An exposed β-sheet poses an awkward chemical problem: a binder has to cover greasy side chains while accommodating the polar and charged ones beside them. This site on a putative acetyltransferase from Flavobacteriales is such a mixture, spread over strands and nearby loops. The binder is an 82-residue minibinder. All structures and binding outcomes here are computed, and none has been tested by experiment.

Target sequence: MEIEIQHEQKSNAGELFIAGQGEERVGKLDYILFGSGRLVIQHTEVGKELQGKGAASKLVDAAAEHARKKGMKIVPLCPFAKKYMTTNRDKFGDVLA

Starting binder: DNYTHIGGVLSVVLILENEHARIWILRVRAKKGRIYDVLILYDKDSGVWKFYYEDPDDRYVIREYRVKTLADMIKLAVDDVN

Here is the predicted structure of the unmutated complex.
Amino acid sequence: MEIEIQHEQKSNAGELFIAGQGEERVGKLDYILFGSGRLVIQHTEVGKELQGKGAASKLVDAAAEHARKKGMKIVPLCPFAKKYMTTNRDKFGDVLA
Amino acid sequence: DNYTHIGGVLSVVLILENEHARIWILRVRAKKGRIYDVLILYDKDSGVWKFYYEDPDDRYVIREYRVKTLADMIKLAVDDVN
């Protein structure tokens, strides 16, 4: 099954998400923009239908790519993002705050 | 509600609340006069409180606590910047 990540941002908050059937969001990563160029990951969630597919990691990967394109640094406050990014510093060292 | 009786606190503003978290910005003046903006997060799923701020040496600080109230977190953040 293909995972396609979509992105919505309004003002200083945003969400990366994976659409399911209809308009349901079966996976998401919520963030806020704070201070001078920080993307703060506040929540990461994936539904049971996405278990075992690396969906949460793919959401964090997409947030990292967004931060790179915008010249931002990530503050991973949610537990999954914190663990995933800090145990893979070779992949995220350029974008971790 | 208005935490300005805690020394150094200039403002506390709830900036986001959803089913997973409440998030505030605390503005505090440290003893040396520098003003910090501190992001305070309460995680509704785990019951853990966190705060984040930057200091002038490009170091940033994240702390986690299991405290009962926002006032507890504010006091801890004020102590941390001093």
């Amino acid at each position: 099954m293909e995972i396609e990540i979509q992105h919505e941002q309004k003002s200083n908050a945003g969400e990366l998400f994976i659409a399911g059937q209809g308009e349901e969001r079966v996976g998401k990563l919520d963030y806020i923009l704070f201070g001078s160029g920080r993307l703060v990951i506040q929540h990461t969630e994936v539904g049971k239908e996405l278990q075992g597919k690396g969906a949460a990691s793919k959401l964090v990967d997409a947030a990292a790519e967004h931060a790179r394109k915008k010249g931002m640094k990530i503050v991973p406050l949610c537990p999954f993002a914190k663990k995933y990014m800090t145990t893979n510093r070779d992949k995220f060292g350029d974008v971790l705050a | 509600d208005n935490y300005t009786h805690i020394g150094g606190v200039l403002s506390v503003v709830l900036i986001l609340e959803n089913e997973h978290a409440r998030i505030w910005i605390l503005r505090v003046r440290a003893k040396k006069g520098r003003i910090y903006d501190v992001l305070i997060l309460y995680d509704k799923d785990s019951g853990v409180w966190k705060f984040y701020y930057e200091d002038p040496d490009d170091r940033y600080v994240i702390r986690e606590y299991r405290v009962k109230t926002l006032a507890d977190m504010i006091k801890l953040a004020v102590d941390d910047v001093n």

Each design mutates the template, meaning the best binder so far, and is compared with it.

## Design 1: L16H

The L16H variant's predicted affinity for the target increases. On the binder's first strand, leucine only grazes target A13, I32 and Q42, whereas histidine settles against I32. A flat, partly polar ring may suit this mixed patch. The variant becomes the template.

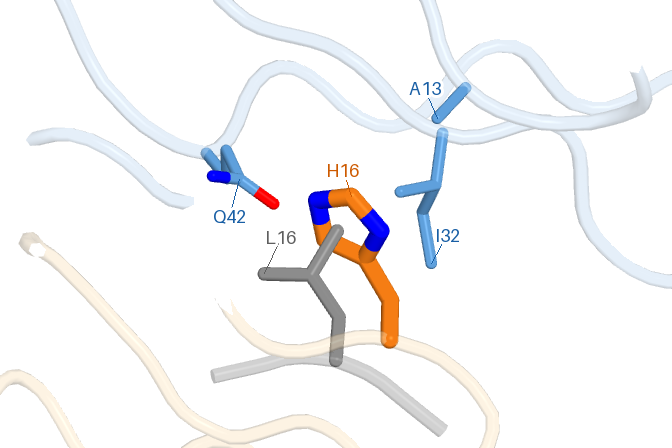
L16H beside target A13, I32 and Q42, with the old side chain gray, the new one orange and target residues blue. The close-ups each come from a single predicted structure, whose polar contacts are dashed; the text goes by what most predictions agree on, which may be fewer bonds.

## Design 2: D37G/L39I/D45V

The binder bearing D37G/L39I/D45V is predicted to stick far worse than the template. On strand 3, I39 keeps leucine's contacts with target I32 and F34, and position 37 still skims F34. Loop position 45 loses a faint touch on target H43, while binder H20 gains a hydrogen bond to target E45. These contacts don't explain the drop, and no single mutation can be blamed.

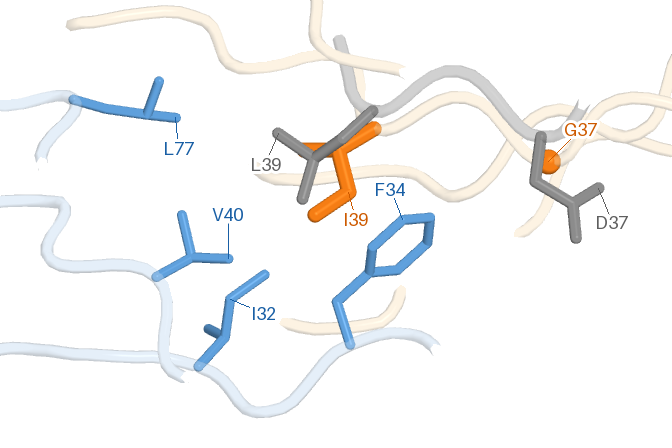
L39I and D37G with target I32, F34, V40 and L77.

## Design 3: K50H

In the models, K50H appears to compromise binding. Lysine on binder strand 4 donates a hydrogen bond to the backbone of target L77. The shorter histidine hardly reaches that residue, so it probably gives up the bond with little in return.

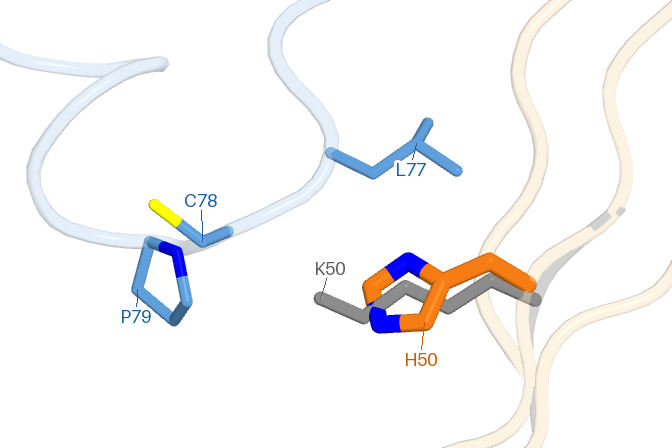
K50H near target L77, C78 and P79.

## Design 4: L39N/I62L

L39N/I62L appears to impair predicted binding severely. In the template, L39 rests on target I32 and F34, and I62, on strand 5, meets target L77. The variant cannot be placed reliably on the target, so its contacts are unknown. Losing hydrophobic surface is one plausible cause.

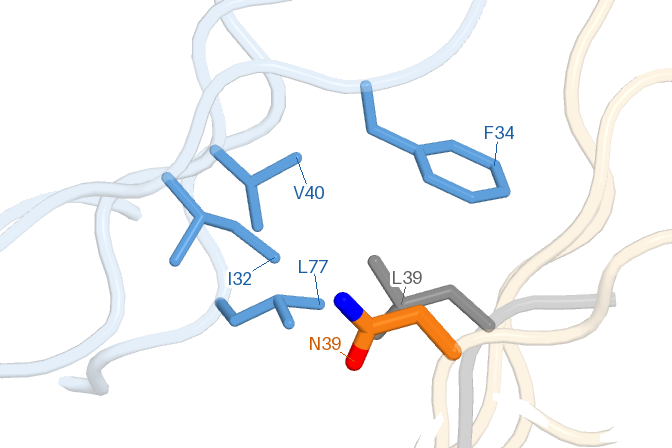
L39N with target I32, F34, V40 and L77.

## Design 5: L39F

Next is L39F, and the prediction is sharply reduced binding. Phenylalanine retains target I32 and F34 and reaches V40 and L77 too, while binder H20 meets target K28. Touching more need not mean fitting better: the ring may be too bulky for the surfaces to seat well.

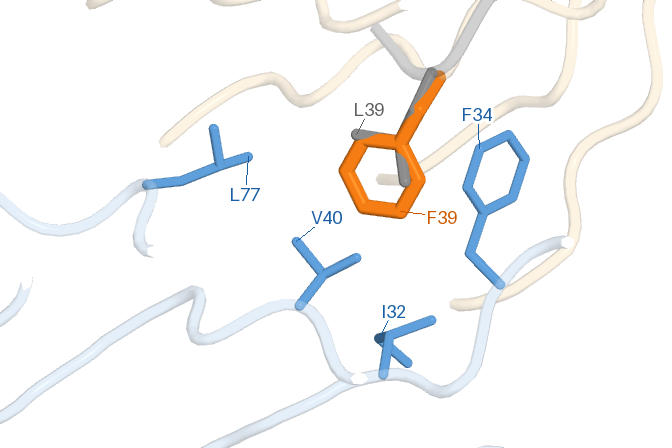
L39F among target I32, F34, V40 and L77.

## Design 6: L39M/Y60M

With L39M/Y60M, modeled binding gets worse. M39 adds target V40 to its I32 and F34 contacts, and position 60, on strand 5, shifts from target A97 to V75. Flexible methionines can be costly to fix in place, though their separate effects are unknown here.

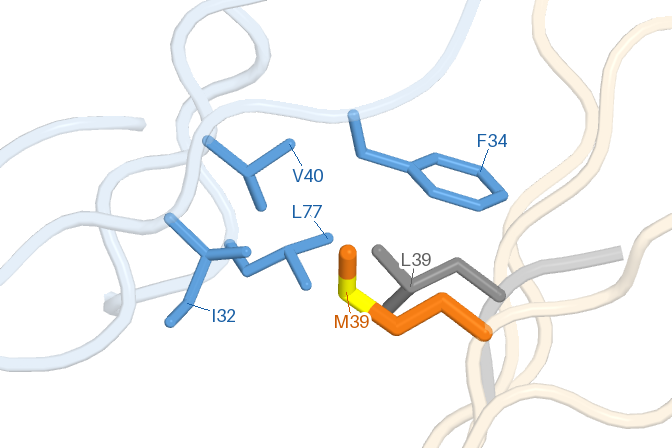
L39M beside target I32, F34, V40 and L77.

## Design 7: Y60I

The Y60I variant's computed affinity increases. Isoleucine lies against target A97 as tyrosine does, and binder H20 picks up target K28. A compact aliphatic group may fit the small alanine better, but the contacts leave the reason open. Y60I joins L16H in the template.

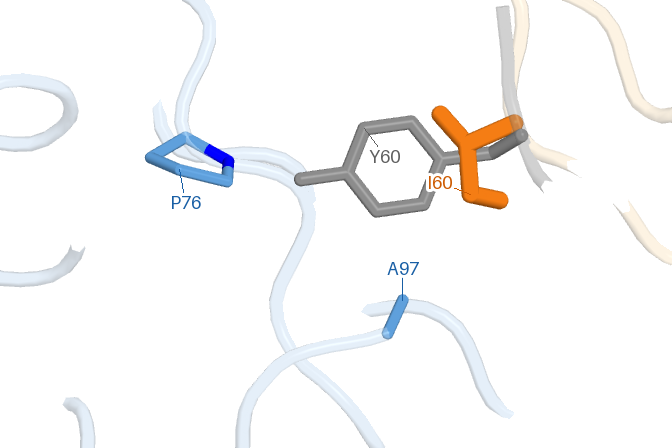
Y60I near target P76 and A97.

## Design 8: K50Y/Y52L/E54D

The binder bearing K50Y/Y52L/E54D is expected to stick better than the template. Along strand 4, Y50 trades the backbone hydrogen bond for packing against target L77. L52 keeps target F34 and exchanges V75 for V40 and L77, and D54 preserves the salt bridge to target R38.

Elsewhere, binder I15 gains target I32 as binder L39 loses it, and binder D58 makes a backbone hydrogen bond to target R38. Binder I62 moves from target L77 to V75, and binder H20 leaves target K28. The credit belongs to the set, and all three mutations carry forward.

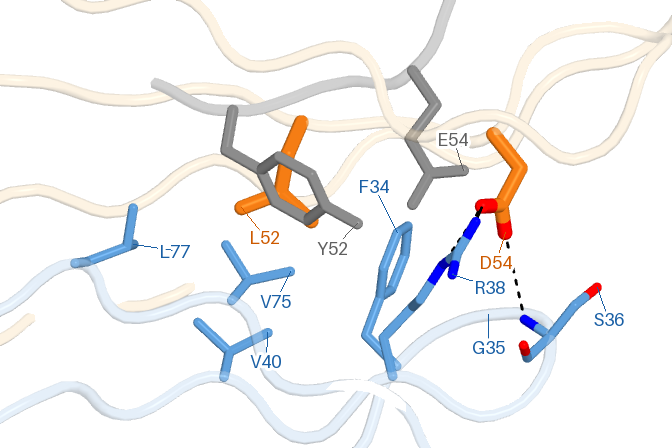
Y52L and E54D with target F34, R38, V40, V75 and L77.

## Design 9: Y50M

By the calculation, Y50M appears to weaken binding. Both side chains lean on target L77, but binder I15 loses target I32. In this template, a ring may offer the leucine a better surface than a flexible chain does.

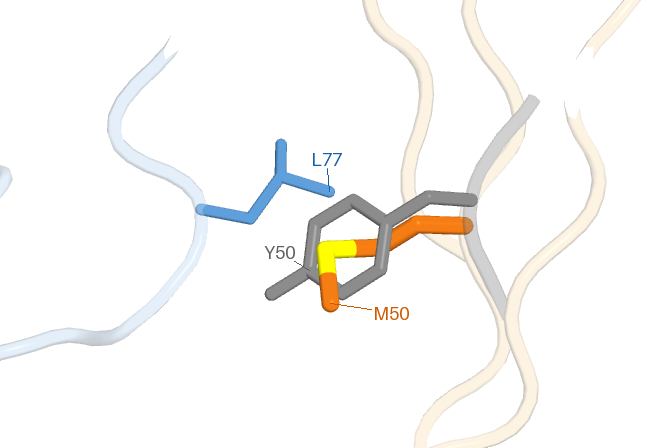
Y50M next to target L77.

## Design 10: L41V/Y50H

L41V/Y50H appears to improve modeled binding, and both mutations enter the template. V41, on strand 3, keeps target Q42 and adds L77, while H50 maintains tyrosine's contact with L77. Binder L39 gains target V40, and binder E64 forms a salt bridge with target K82. Histidine lies against L77 here but hardly does in design 3, suggesting that its value depends on its neighbors.

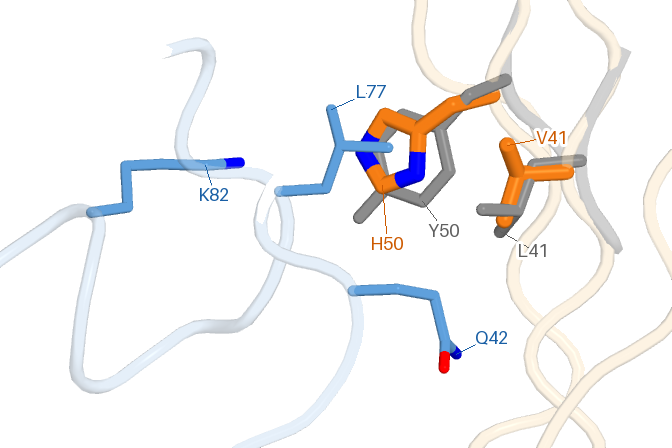
L41V and Y50H with target Q42, L77 and K82.

## Design 11: D43L

For D43L, the prediction is essentially no change in binding. Aspartate on strand 3 just brushes target Q42, and leucine makes fuller contact. Laying a hydrocarbon against a polar amide may earn little. The template keeps D43.

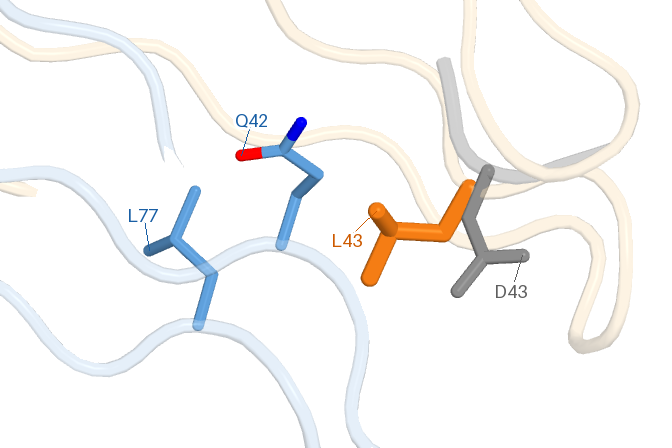
D43L near target Q42 and L77.

## Design 12: D54K

When it comes to D54K, predicted binding gets much worse. The salt bridge to target R38 gives way to neighboring positive charges, and binder I60 loses target A97. Turning attraction into repulsion is the likely cause.

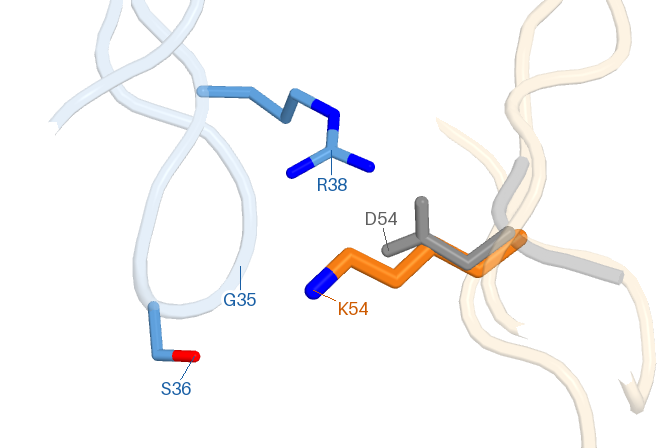
D54K beside target G35, S36 and R38.

## Design 13: I15V/D45Y/D54T

The I15V/D45Y/D54T variant's predicted affinity decreases. V15 scarcely reaches target I32, Y45 loses aspartate's slight contact with target H43, and neutral T54 cannot keep the salt bridge to target R38. Binder I25 also leaves target F34. The result fits a need for an acid at 54, though lost packing could contribute.

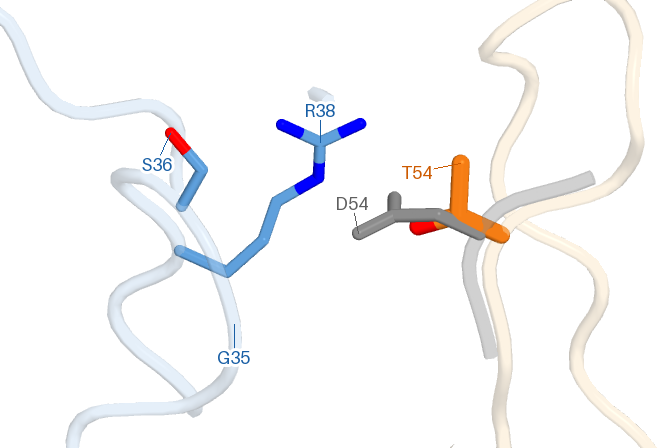
D54T with target G35, S36 and R38.

## Design 14: L39N

The binder bearing L39N alone is modeled to stick far worse than the template. Leucine contacts target F34 and V40, and asparagine retains only F34. Its amide probably pays to shed water against a patch whose side chains offer no hydrogen bonds.

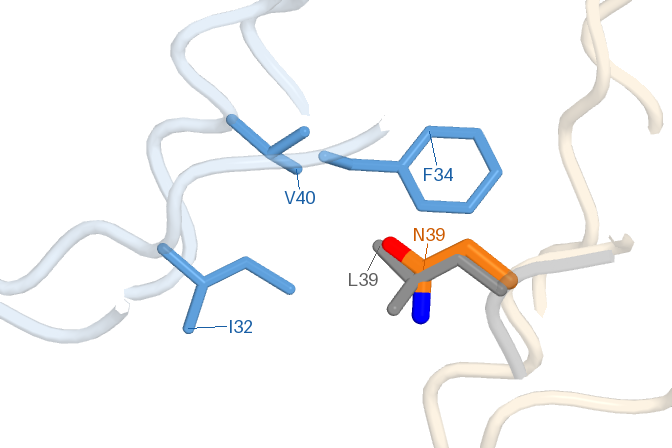
L39N facing target I32, F34 and V40.

## Design 15: H20N

In the models, H20N appears to be neutral. At this binder loop position, either residue hydrogen-bonds to target K28 and sits against target H43, so asparagine seems to do the same job. The template retains histidine.

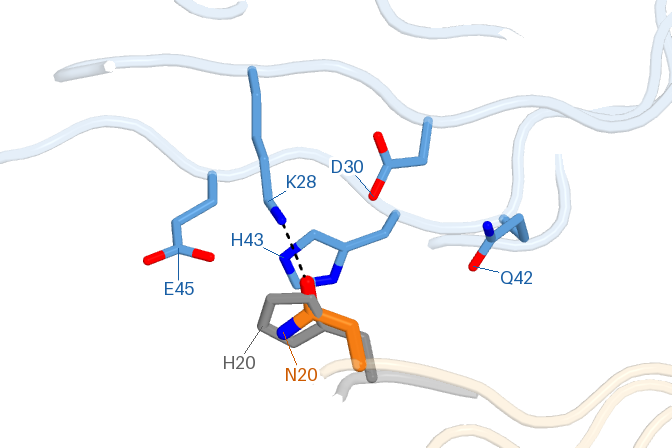
H20N among target K28, D30, Q42, H43 and E45.

## Design 16: A21H/V41N/D45S

A21H/V41N/D45S appears to impair computed binding greatly. H21, on strand 2, keeps alanine's contact with target Q42 and adds a hydrogen bond to its backbone. N41 also bonds to Q42 while still touching target L77, and binder I23 gains contact with Q42. However, S45 has no steady partner, binder L39 loses target V40, and the bridge from binder E64 to target K82 breaks. The new hydrogen bonds apparently cannot repay those losses.

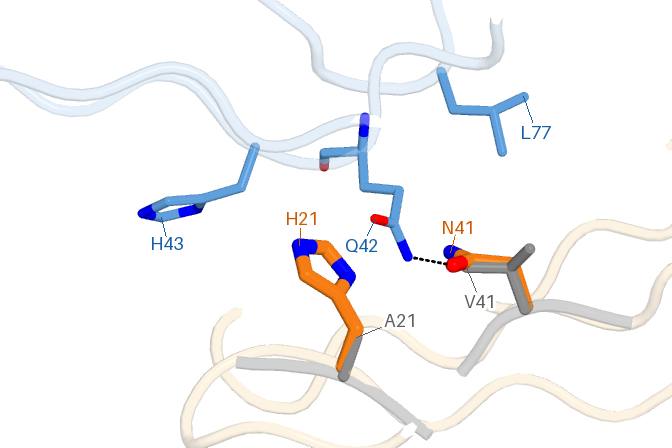
V41N and A21H with target Q42, H43 and L77.

## Design 17: V13T

The predicted call on V13T is that it does little to binding. Neither side chain at this strand 1 position has a lasting contact with the target, which likely explains the tolerance. The template is unchanged.

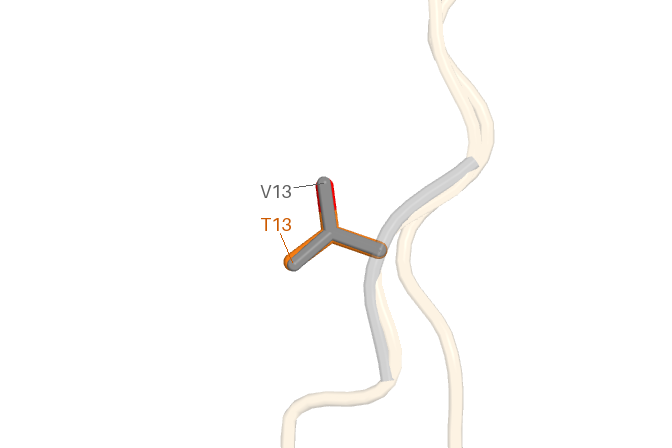
V13T, with no target residue close enough to draw.

## What this target wants

The best design carries L16H/L41V/K50H/Y52L/E54D/Y60I. It is predicted to bind far better than the start, with a confidently modeled interface.

Final binder: DNYTHIGGVLSVVLIHENEHARIWILRVRAKKGRIYDVLIVYDKDSGVWHFLYDDPDDRIVIREYRVKTLADMIKLAVDDVN

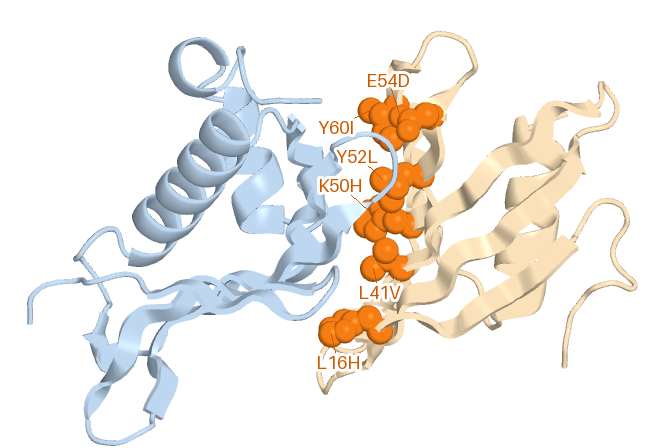
The final complex, with the target pale blue, the binder pale orange and side chains that differ from the start as orange spheres.

The predictions favor a sheet of moderately sized aliphatic side chains over the target's hydrophobic center. Binder I15 and I23 cover target I32, binder I25, L39 and L52 gather around target F34, and binder I60 and I62 meet target A97 and V75, respectively. Leucine is preferred at 39, where every design with a replacement fares worse. Against target L77, the favored combination is binder V41 with H50.

Around that center, the models favor histidine at binder 16, beside target A13 and I32, and either histidine or asparagine at 20 to bond with target K28. They also favor an acid at 54 for target R38. Binder E64 pairs with target K82, though that bridge is never tested alone.

The clearest things to avoid are a bulky ring or a polar amide at 39 and a positive charge at 54. Extra contacts and hydrogen bonds are no guarantee of better predicted binding, particularly when existing packing or charge pairs are lost along the way.